# Reading a nanobody interface, one mutation at a time

## The target and its site

The target is immunity protein 26 of a polymorphic toxin system, from Paenibacillaceae; immunity proteins of this kind protect bacteria from toxins made by their own kin. The chain shown may be a single domain of it.

Target sequence: MVRRKKAGTTKLGVNTKGKRKLVHCERSYFWYVKEDDEDYGRIKLFIVSDDKKFIVSYEVGQSKQVRIPFIVVMGLEFGGLKNGGRSSWVRVQTPLWDDEVITPGLVKTIIEWSLMGKESLVFVDWNGNVIC

The site combines strands and loops. Its strands offer hydrophobic and aromatic residues (F30, Y32, F46, V48, I55, W89) interspersed with lysines K34 and K44. Around them lie loops carrying K19, D50, K52, the stretch M74 to L76, S87, S88 and W126. A binder here has greasy surface to cover and positive charges to answer.

The binder is a nanobody, a single antibody domain that binds mainly through three loops, CDR1 to CDR3. Residues are numbered sequentially along each chain.

Starting binder: QVQLQESGGGSVQAGGSLKLSCAASGRISRIYAMGWFRQAPGQDREFVATIFIGGITDYADSVKGRFTISRDNAKNTGYLQMNSLKPEDTAVYYCAALGFDGRDPDLASEYWGQGTQVTVSS

Backbone model:
């Protein structure tokens, strides 16, 4: 586990108590926020579809960081990720989202962007640095 | 508490083979995916291979045709057969698993092993 300088904190307004359900386009998703005690208490939003095909995690607080935010793709379903291309558990740059508070509206936005067809993805490493 | 234990690392000559194992133990009800990642000195950790619960596999381009990932769901153990090894494969290899909680199957968790050294001499 690599130690990192903690950039800002957005713990206020983050729901860490349990999972919540969201229905979008007749699909059910569960989302929840989980603190990673082994990584300086970083707070991660997980979004998991009921059928387990869509699974992503997003570090909360990236809107306050200077680097371009990214999301971790853990499941097989993600728009723009080609058959026979990059595997799951890749990190890709995202739009800048207002993530001060994790709301159902934000979760919906993340799901929509994640499933949308995209011409290209920018892949990053564990620290958010672009890789070829 | 879930633990991943890697084994099978070591030193081999170029062209040789090694088989890595990753055993998951503890309170984990369902392992959705198991994967291998590696980190060479001075480089970031990189993806090697993943196998999903349905048997779907994926590989990094640099290892396709040489490495084979497999899993034994009954033993909660994943394997990485590494053939035709090259000096460029030298790295610490980490096992990772994406599992679902036995009490709440909607909650995913990511687990990592401590790593095992693979050294390939020319």
């Amino acid at each position: 586990m690599v130690r990192r300088k903690k950039a800002g904190t957005t713990k206020l307004g983050v729901n860490t108590k349990g999972k919540r359900k969201l229905v979008h386009c007749e699909r059910s998703y569960f989302w929840y926020v989980k603190e990673d005690d082994e990584d300086y208490g970083r707070i991660k939003l997980f979004i998991v579809s009921d059928d387990k095909k869509f699974i992503v995690s997003y570090e909360v607080g990236q809107s306050k960081q200077v680097r371009i935010p990214f999301i971790v793709v853990m499941g097989l379903e993600f728009g723009g990720l080609k058959n026979g291309g990059r595997s799951s558990w890749v990190r890709v740059q995202t739009p800048l989202w207002d993530d001060e508070v994790i709301t159902p509206g934000l979760v919906k936005t993340i799901i929509e962007w994640s499933l949308m067809g995209k011409e290209s993805l920018v892949f990053v490493d564990w620290n958010g640095n672009v890789i070829c | 508490q879930v633990q991943l234990q890697e084994s099978g690392g070591g030193s081999v000559q170029a062209g040789g083979s090694l088989k890595l194992s990753c055993a998951a133990s503890g309170r984990i009800s369902r392992i959705y995916a198991m994967g291998w990642f590696r980190q060479a000195p001075g480089q970031d950790r990189e993806f090697v291979a993943t196998i999903f619960i349905g048997g779907i596999t994926d590989y990094a381009d640099s290892v396709k045709g040489r490495f084979t990932i497999s899993r034994d769901n009954a033993k909660n153990t994943g394997y990485l057969q590494m053939n035709s090894l090259k000096p460029e494969d030298t790295a610490v290899y980490y096992c990772a698993a994406l599992g679902f909680d036995g009490r709440d199957p909607d909650l995913a968790s990511e687990y990592w092993g401590q790593g095992t050294q693979v050294t390939v001499s020319s």

Every structure and every verdict below comes from a computer model; nothing here has been measured at the bench. Each step mutates the running best, the strongest predicted design so far.

## Where CDR3 and CDR2 meet the target

Would L to M at position 98 together with D to E at position 106 hurt how this binder sticks to the target? Both residues are in CDR3. The binder's L98 nestles among I55, M74 and W89, while its D106 pairs with the positive K19 and K52, touches F30 and sits near the like-charged D50. Yes, the pair is predicted to hurt, and the running best stays as it is. The model cannot place the new complex with confidence, so there are no contacts to read. Both swaps keep the general character of the side chain, which suggests that size and shape matter here, but the step cannot say at which position.

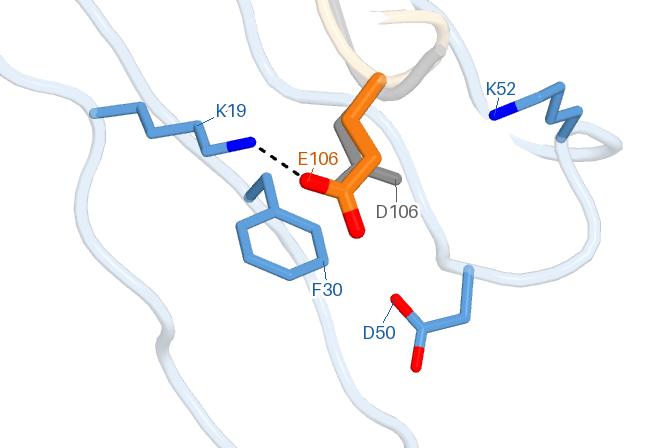
D to E at binder position 106, with target residues K19, F30, D50 and K52. Here and below, any dashes link polar atoms that lie close in one sampled model; a bond that most other predictions lack is treated as absent in the text.

If it isn't too much trouble, could you let me know whether F to N at position 52 is likely to hurt the interaction with the target? F52, in CDR2, lies against the target's L76 and S88. No, it should actually help, and this design becomes the running best. N52 only grazes L76 and S88. Nearby, the binder's T50 now reaches S87, and its D44 no longer crowds the like-charged D125. A likely reading is that this spot does not need a large aromatic ring and tolerates a smaller, polar side chain well.

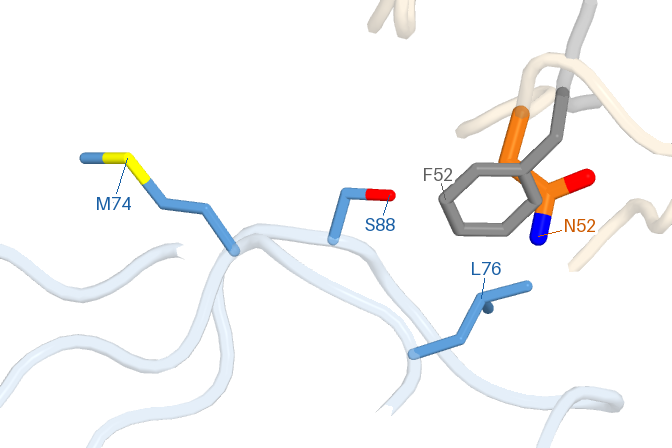
F to N at binder position 52, with target residues M74, L76 and S88.

Which direction does binding move with I to V at position 56 plus A to F at position 97? I56, in CDR2, rests on the target's G85; A97, in CDR3, has only a faint contact with W89. Downward, and by a large margin in the prediction, so the running best is kept. The model finds no trustworthy arrangement for this variant. Going from alanine to phenylalanine is much the larger change in bulk, which may be the problem, but the two mutations were never separated.

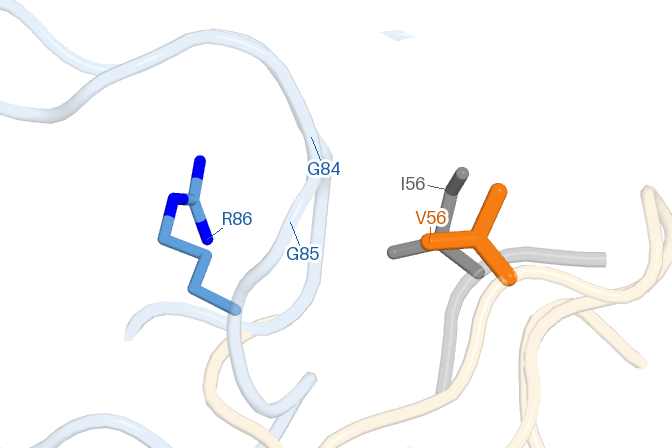
I to V at binder position 56, laid onto the earlier design's pose, with target residues G84, G85 and R86.

## Along the CDR3 loop

Would G to I at position 99 with L to I at position 107 hurt how this binder sticks to the target? G99 has no steady contact with the target, while the binder's L107 sits against K19 and the target's Y32. No, it should help, actually, and both mutations are carried forward in a new running best. I107 keeps the same two neighbors, and I99 still touches nothing steadily. The binder's S109 gains contact with K34, while F47 and D58 each lose a contact with S87. These mixed changes do not explain the gain, and the credit belongs to the pair.

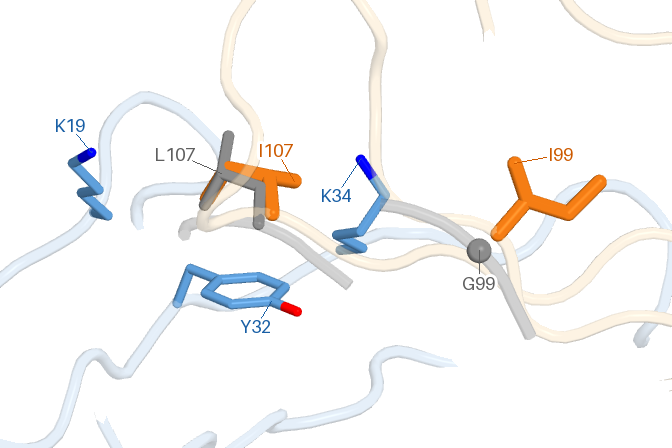
G to I at binder position 99 and L to I at position 107, with target residues K19, Y32 and K34.

If it isn't too much trouble, could you let me know whether A to V at position 108 is likely to hurt the interaction with the target? A108 uses its backbone to hydrogen-bond the target's Y32. Yes, it likely hurts it, and the mutation is dropped. The backbone bond survives, V108 adds contact with F46, and the binder's D106 gains a salt bridge to K52. In exchange, L98 loses I55 and S109 loses its packing against K34. The extra bulk probably costs more in neighboring contacts than it earns.

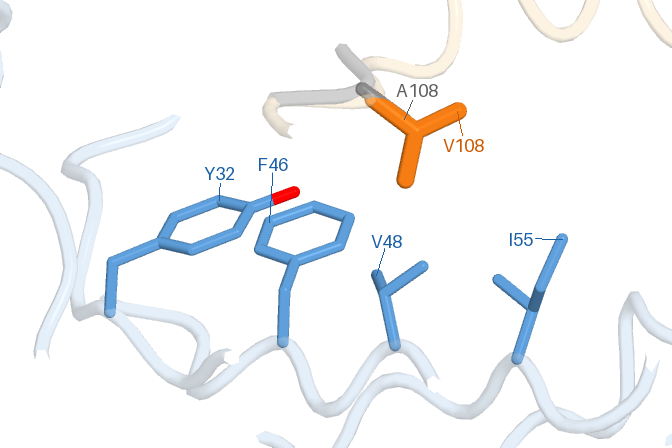
A to V at binder position 108, with target residues Y32, F46, V48 and I55.

Which direction does binding move with P to N at position 105 and A to P at position 108? P105 has a slight contact with K52, and A108 makes that backbone hydrogen bond to the target's Y32. Downward, and far, the model predicts; the running best stands. No reliable pose comes back. Proline has no backbone N–H to give, so it could disturb hydrogen bonding at 108, though the change at 105 may share the blame.

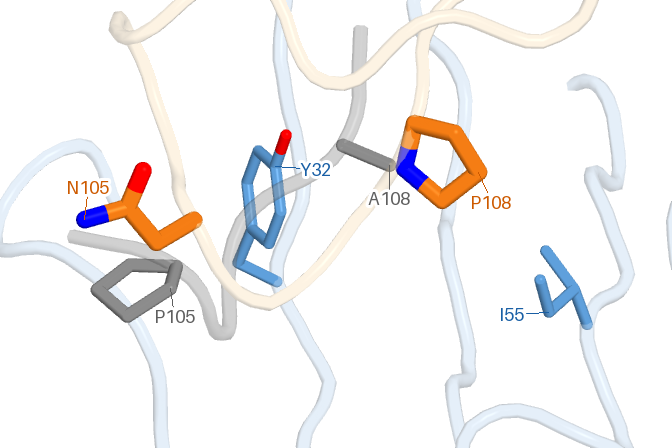
P to N at binder position 105 and A to P at position 108, with target residues Y32 and I55.

Would P to N at position 105 joined by D to W at position 106 hurt how this binder sticks to the target? P105 again offers only its light touch on K52. In the running best, D106 contacts K19 and F30, holds a salt bridge to K19 and lies near D50. Yes, it's predicted to hurt badly, and neither mutation is kept. The model settles on no dependable pose. Tryptophan is bulky and cannot replace the negative charge facing K19, a plausible cause that this paired step cannot prove.

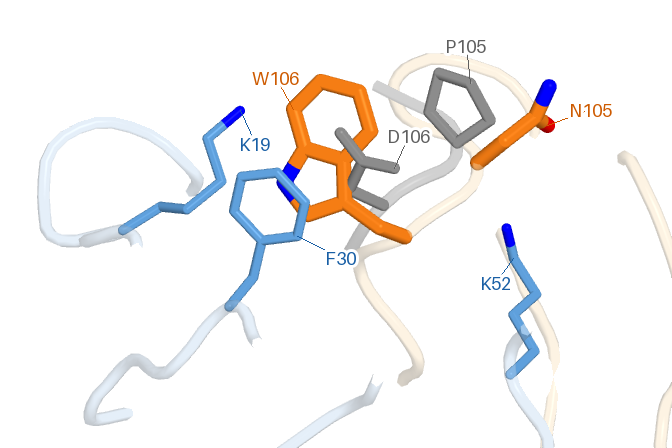
P to N at binder position 105 and D to W at position 106, with target residues K19, F30 and K52.

If it isn't too much trouble, could you let me know whether D to N at position 106 with A to V at position 108 is likely to hurt the interaction with the target? D106 supplies the salt bridge to K19, and A108 the backbone bond to the target's Y32. Yes, it likely hurts it a great deal, so the running best holds. N106 still touches K19 and F30 and hydrogen-bonds K52, but it carries no charge. V108 keeps the backbone bond and meets F46, while L98 again loses I55 and S109 loses its packing on K34. V108 alone was predicted to do less damage, which hints that losing the charge at 106 adds to the harm.

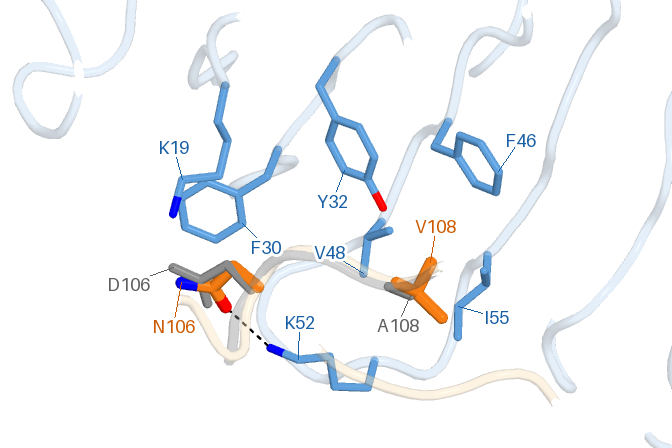
D to N at binder position 106 and A to V at position 108, with target residues K19, F30, Y32, F46, V48, K52 and I55.

Which direction does binding move with D to F at position 106, this time on its own? The residue being replaced is the acid that pairs with K19, touches F30 and sits close to D50. Downward, according to the prediction, and the aspartate stays. F106 lies against K19, F30 and D50, so contact is not lacking. What disappears is the salt bridge, and the aromatic surface gained does not seem to make up for it.

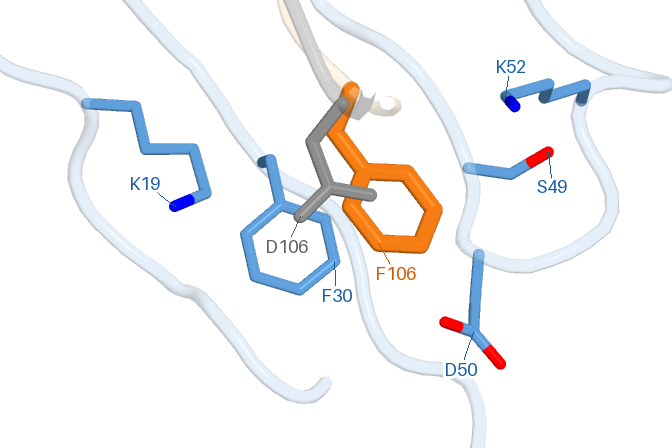
D to F at binder position 106, with target residues K19, F30, S49, D50 and K52.

Would A to V at position 96 along with L to V at position 98 hurt how this binder sticks to the target? A96 sits against W89, and L98 fits against I55 and M74. Yes, it's predicted to hurt severely, and both are left behind. V96 keeps W89. V98 holds M74 and picks up W89 but lets go of I55, even as D106 gains a salt bridge to K52. Valine is shorter than leucine, which may explain the lost contact, but the added bulk at 96 could matter too.

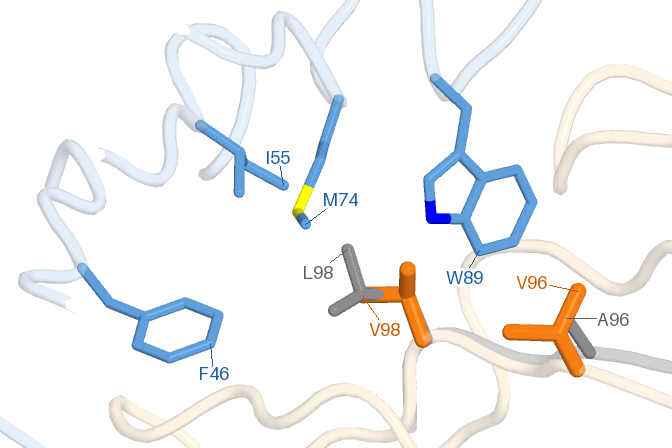
A to V at binder position 96 and L to V at position 98, with target residues F46, I55, M74 and W89.

## CDR2 beside the M74 to L76 loop

If it isn't too much trouble, could you let me know whether N to Y at position 52 is likely to hurt the interaction with the target? The asparagine, carried forward from an earlier step, makes only light contact with L76 and S88. Yes, it likely hurts it, and N52 remains. On paper the interface looks richer: Y52 hydrogen-bonds the backbone of M74 and rests on L76, the binder's Y32 bonds the backbone of K52, and D58 bonds S88. The contacts therefore do not explain the loss. It does agree with the earlier step in disfavoring a large aromatic ring here.

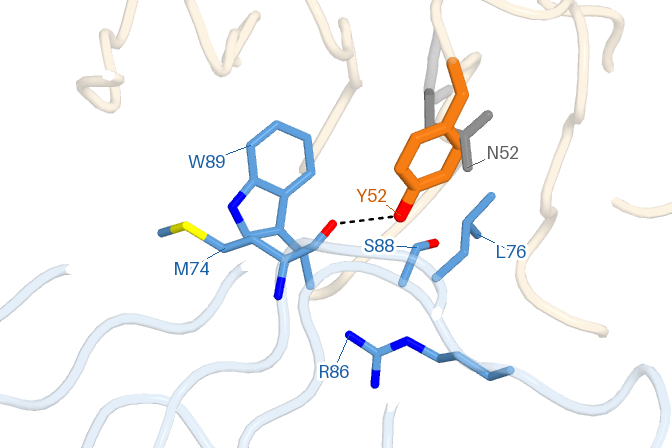
N to Y at binder position 52, with target residues M74, L76, R86, S88 and W89.

## The hydrophobic center of CDR3

Which direction does binding move with L to W at position 98? The leucine occupies a greasy spot beside I55 and M74. Downward, and by a wide margin in the model's view, so leucine is retained. The complex can no longer be placed with confidence. Tryptophan is hydrophobic as well, so sheer size is the likelier difficulty.

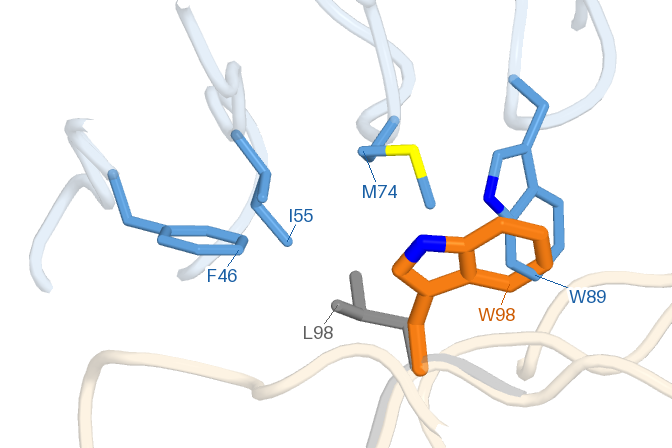
L to W at binder position 98, laid onto the earlier design's pose, with target residues F46, I55, M74 and W89.

Would F to W at position 100 hurt how this binder sticks to the target? F100 reaches V48, K52 and I55, joining greasy contacts to a lysine. Yes, it's predicted to hurt greatly, and the running best does not change. The whole pose shifts, leaving W100 with K52 alone. The binder's Y32 also loses G75, and S109 loses its packing on K34. Both side chains are aromatic, so the larger ring system of tryptophan probably does not fit.

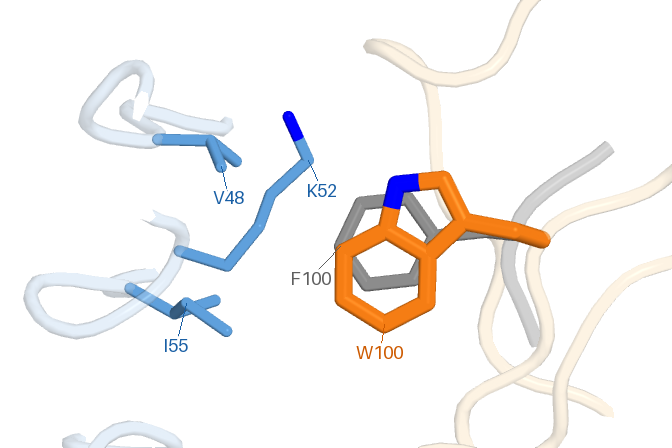
F to W at binder position 100, with target residues V48, K52 and I55.

If it isn't too much trouble, could you let me know whether D to Y at position 106 plus S to K at position 109 is likely to hurt the interaction with the target? D106 is the partner of K19, and S109 hydrogen-bonds and packs against K34. Yes, it likely hurts it heavily, and both original residues stay. Y106 touches F30 and hydrogen-bonds D50 but loses K19, and K109 has no steady contact. Elsewhere, L98 loses I55 and the binder's R30 comes near the like-charged K52. The pair removes a negative charge and adds a positive one on a site rich in lysines, a probable source of trouble.

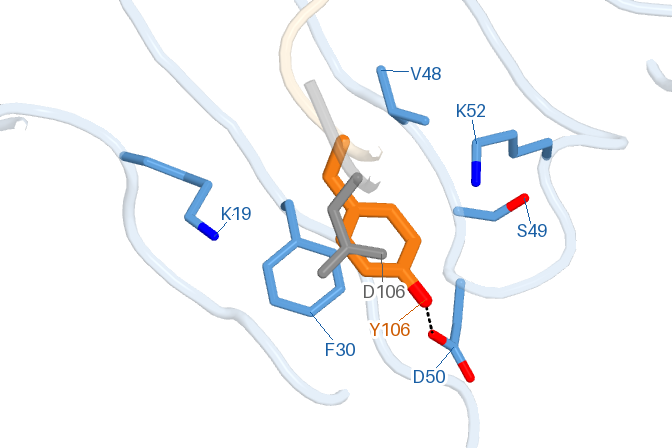
D to Y at binder position 106, with target residues K19, F30, V48, S49, D50 and K52.

Which direction does binding move with F to H at position 100? The phenylalanine is still the residue spanning V48, K52 and I55. Downward, and steeply, by the model's estimate; phenylalanine stays. H100 keeps only K52. Histidine is aromatic but more polar, so it is probably a poor match for the hydrophobic V48 and I55.

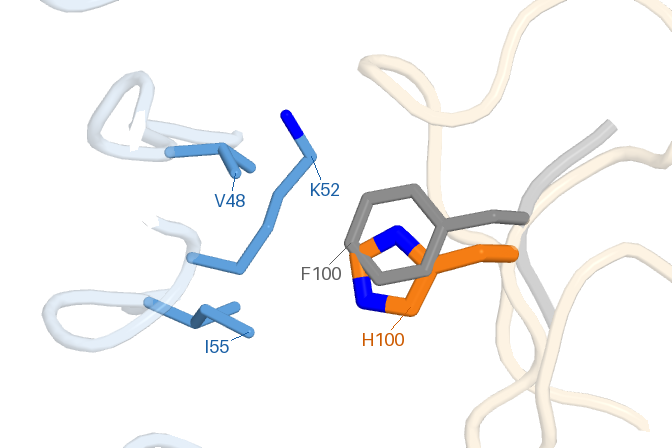
F to H at binder position 100, with target residues V48, K52 and I55.

Would D to F at position 58 with A to W at position 108 hurt how this binder sticks to the target? D58, in CDR2, hydrogen-bonds and touches S87, and A108 contributes its backbone bond to the target's Y32. Yes, it's predicted to hurt a lot, and neither is adopted. F58 stays against S87 without the hydrogen bond. W108 keeps the backbone bond and spreads over V48, K52 and I55, and D106 gains a salt bridge to K52. Yet F100 loses I55 and the binder's Y32 loses G75. The large new side chain at 108 may be displacing neighbors, though the lost polar contact at 58 could also count.

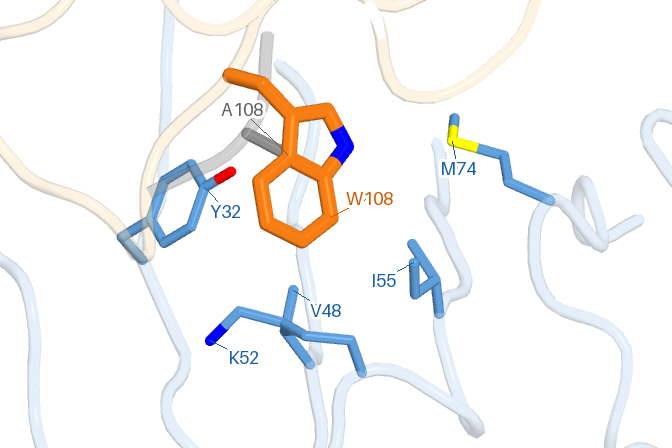
A to W at binder position 108, with target residues Y32, V48, K52, I55 and M74.

## CDR1 at binder position 32

If it isn't too much trouble, could you let me know whether Y to W at position 32 is likely to hurt the interaction with the target? The binder's Y32 lies against I55 and G75. Yes, it likely hurts it, and tyrosine is kept. W32 holds I55 and gains K52 but loses G75. D106 picks up a salt bridge to K52, while the binder's R30 approaches that same lysine, like charge to like. Tryptophan's greater size may be what disturbs the fit; the contacts alone give no clear answer.

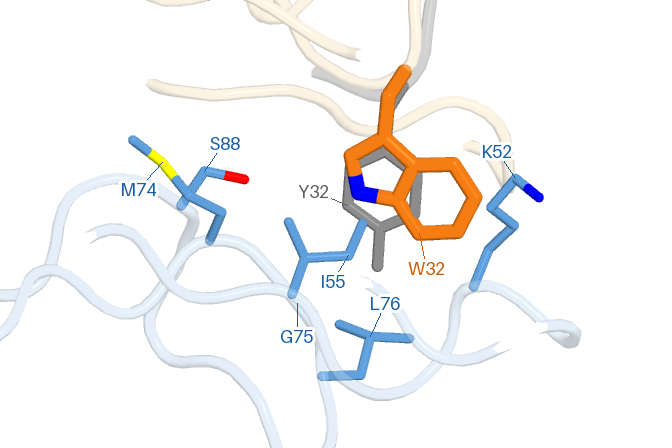
Y to W at binder position 32, with target residues K52, I55, M74, G75, L76 and S88.

Which direction does binding move with Y to I at position 32 and D to Y at position 106? The first residue covers I55 and G75; the second pairs with K19 and touches F30. Downward, and far, in the prediction, so the running best goes unchanged. No confident arrangement emerges. The step removes an aromatic ring at one position and a negative charge at the other, and either loss could be responsible.

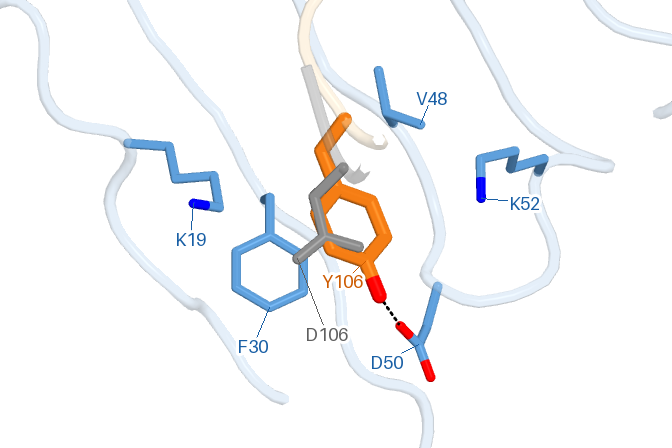
D to Y at binder position 106, with target residues K19, F30, V48, D50 and K52.

## What this target wants from a binder

The overall best is the design carrying F to N at position 52, G to I at position 99 and L to I at position 107. It is predicted to bind far better than the starting binder, with a confidently modeled interface.

Final binder: QVQLQESGGGSVQAGGSLKLSCAASGRISRIYAMGWFRQAPGQDREFVATINIGGITDYADSVKGRFTISRDNAKNTGYLQMNSLKPEDTAVYYCAALIFDGRDPDIASEYWGQGTQVTVSS

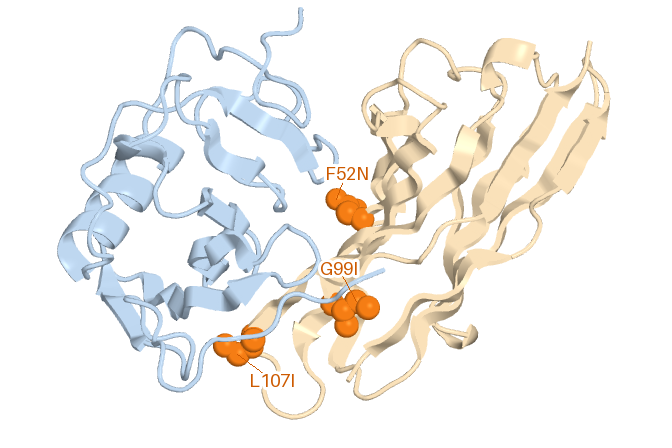
The whole final complex, with the target pale blue, the binder pale orange and the side chains that differ from the start shown as orange spheres.

The predictions favor a hydrophobic center in CDR3. Position 100 wants phenylalanine, against V48, K52 and I55; tryptophan and histidine each fail there on their own. Position 98 favors leucine, beside I55 and M74. Tryptophan alone does far worse, while methionine and valine lose only in company, so the case against them is weaker.

Around that center, the predictions favor negative charge facing the lysines. Aspartate at 106 answers K19, and phenylalanine alone is worse there. Asparagine, tryptophan and tyrosine also lose, always alongside another mutation. Glutamate's loss, also in a pair, warns that charge by itself may not be enough. D104, which also pairs with K19, and E110, which pairs with K44, look useful but are never tested.

Small side chains are favored at two places. Position 108 does best with alanine, whose backbone bonds the target's Y32: valine alone is worse, and proline and tryptophan lose in pairs. Position 52 prefers asparagine to either phenylalanine or tyrosine. At binder position 32, tyrosine is favored over tryptophan, with isoleucine losing only in a pair.

Isoleucines at 99 and 107 are favored together, with their separate shares unknown. Positions 56, 58, 96, 97, 105 and 109 change only in losing pairs, so their own preferences stay open. The main things to avoid are oversized side chains in the packed center, loss of the acid facing K19, and the assumption that more contacts mean a better predicted binder.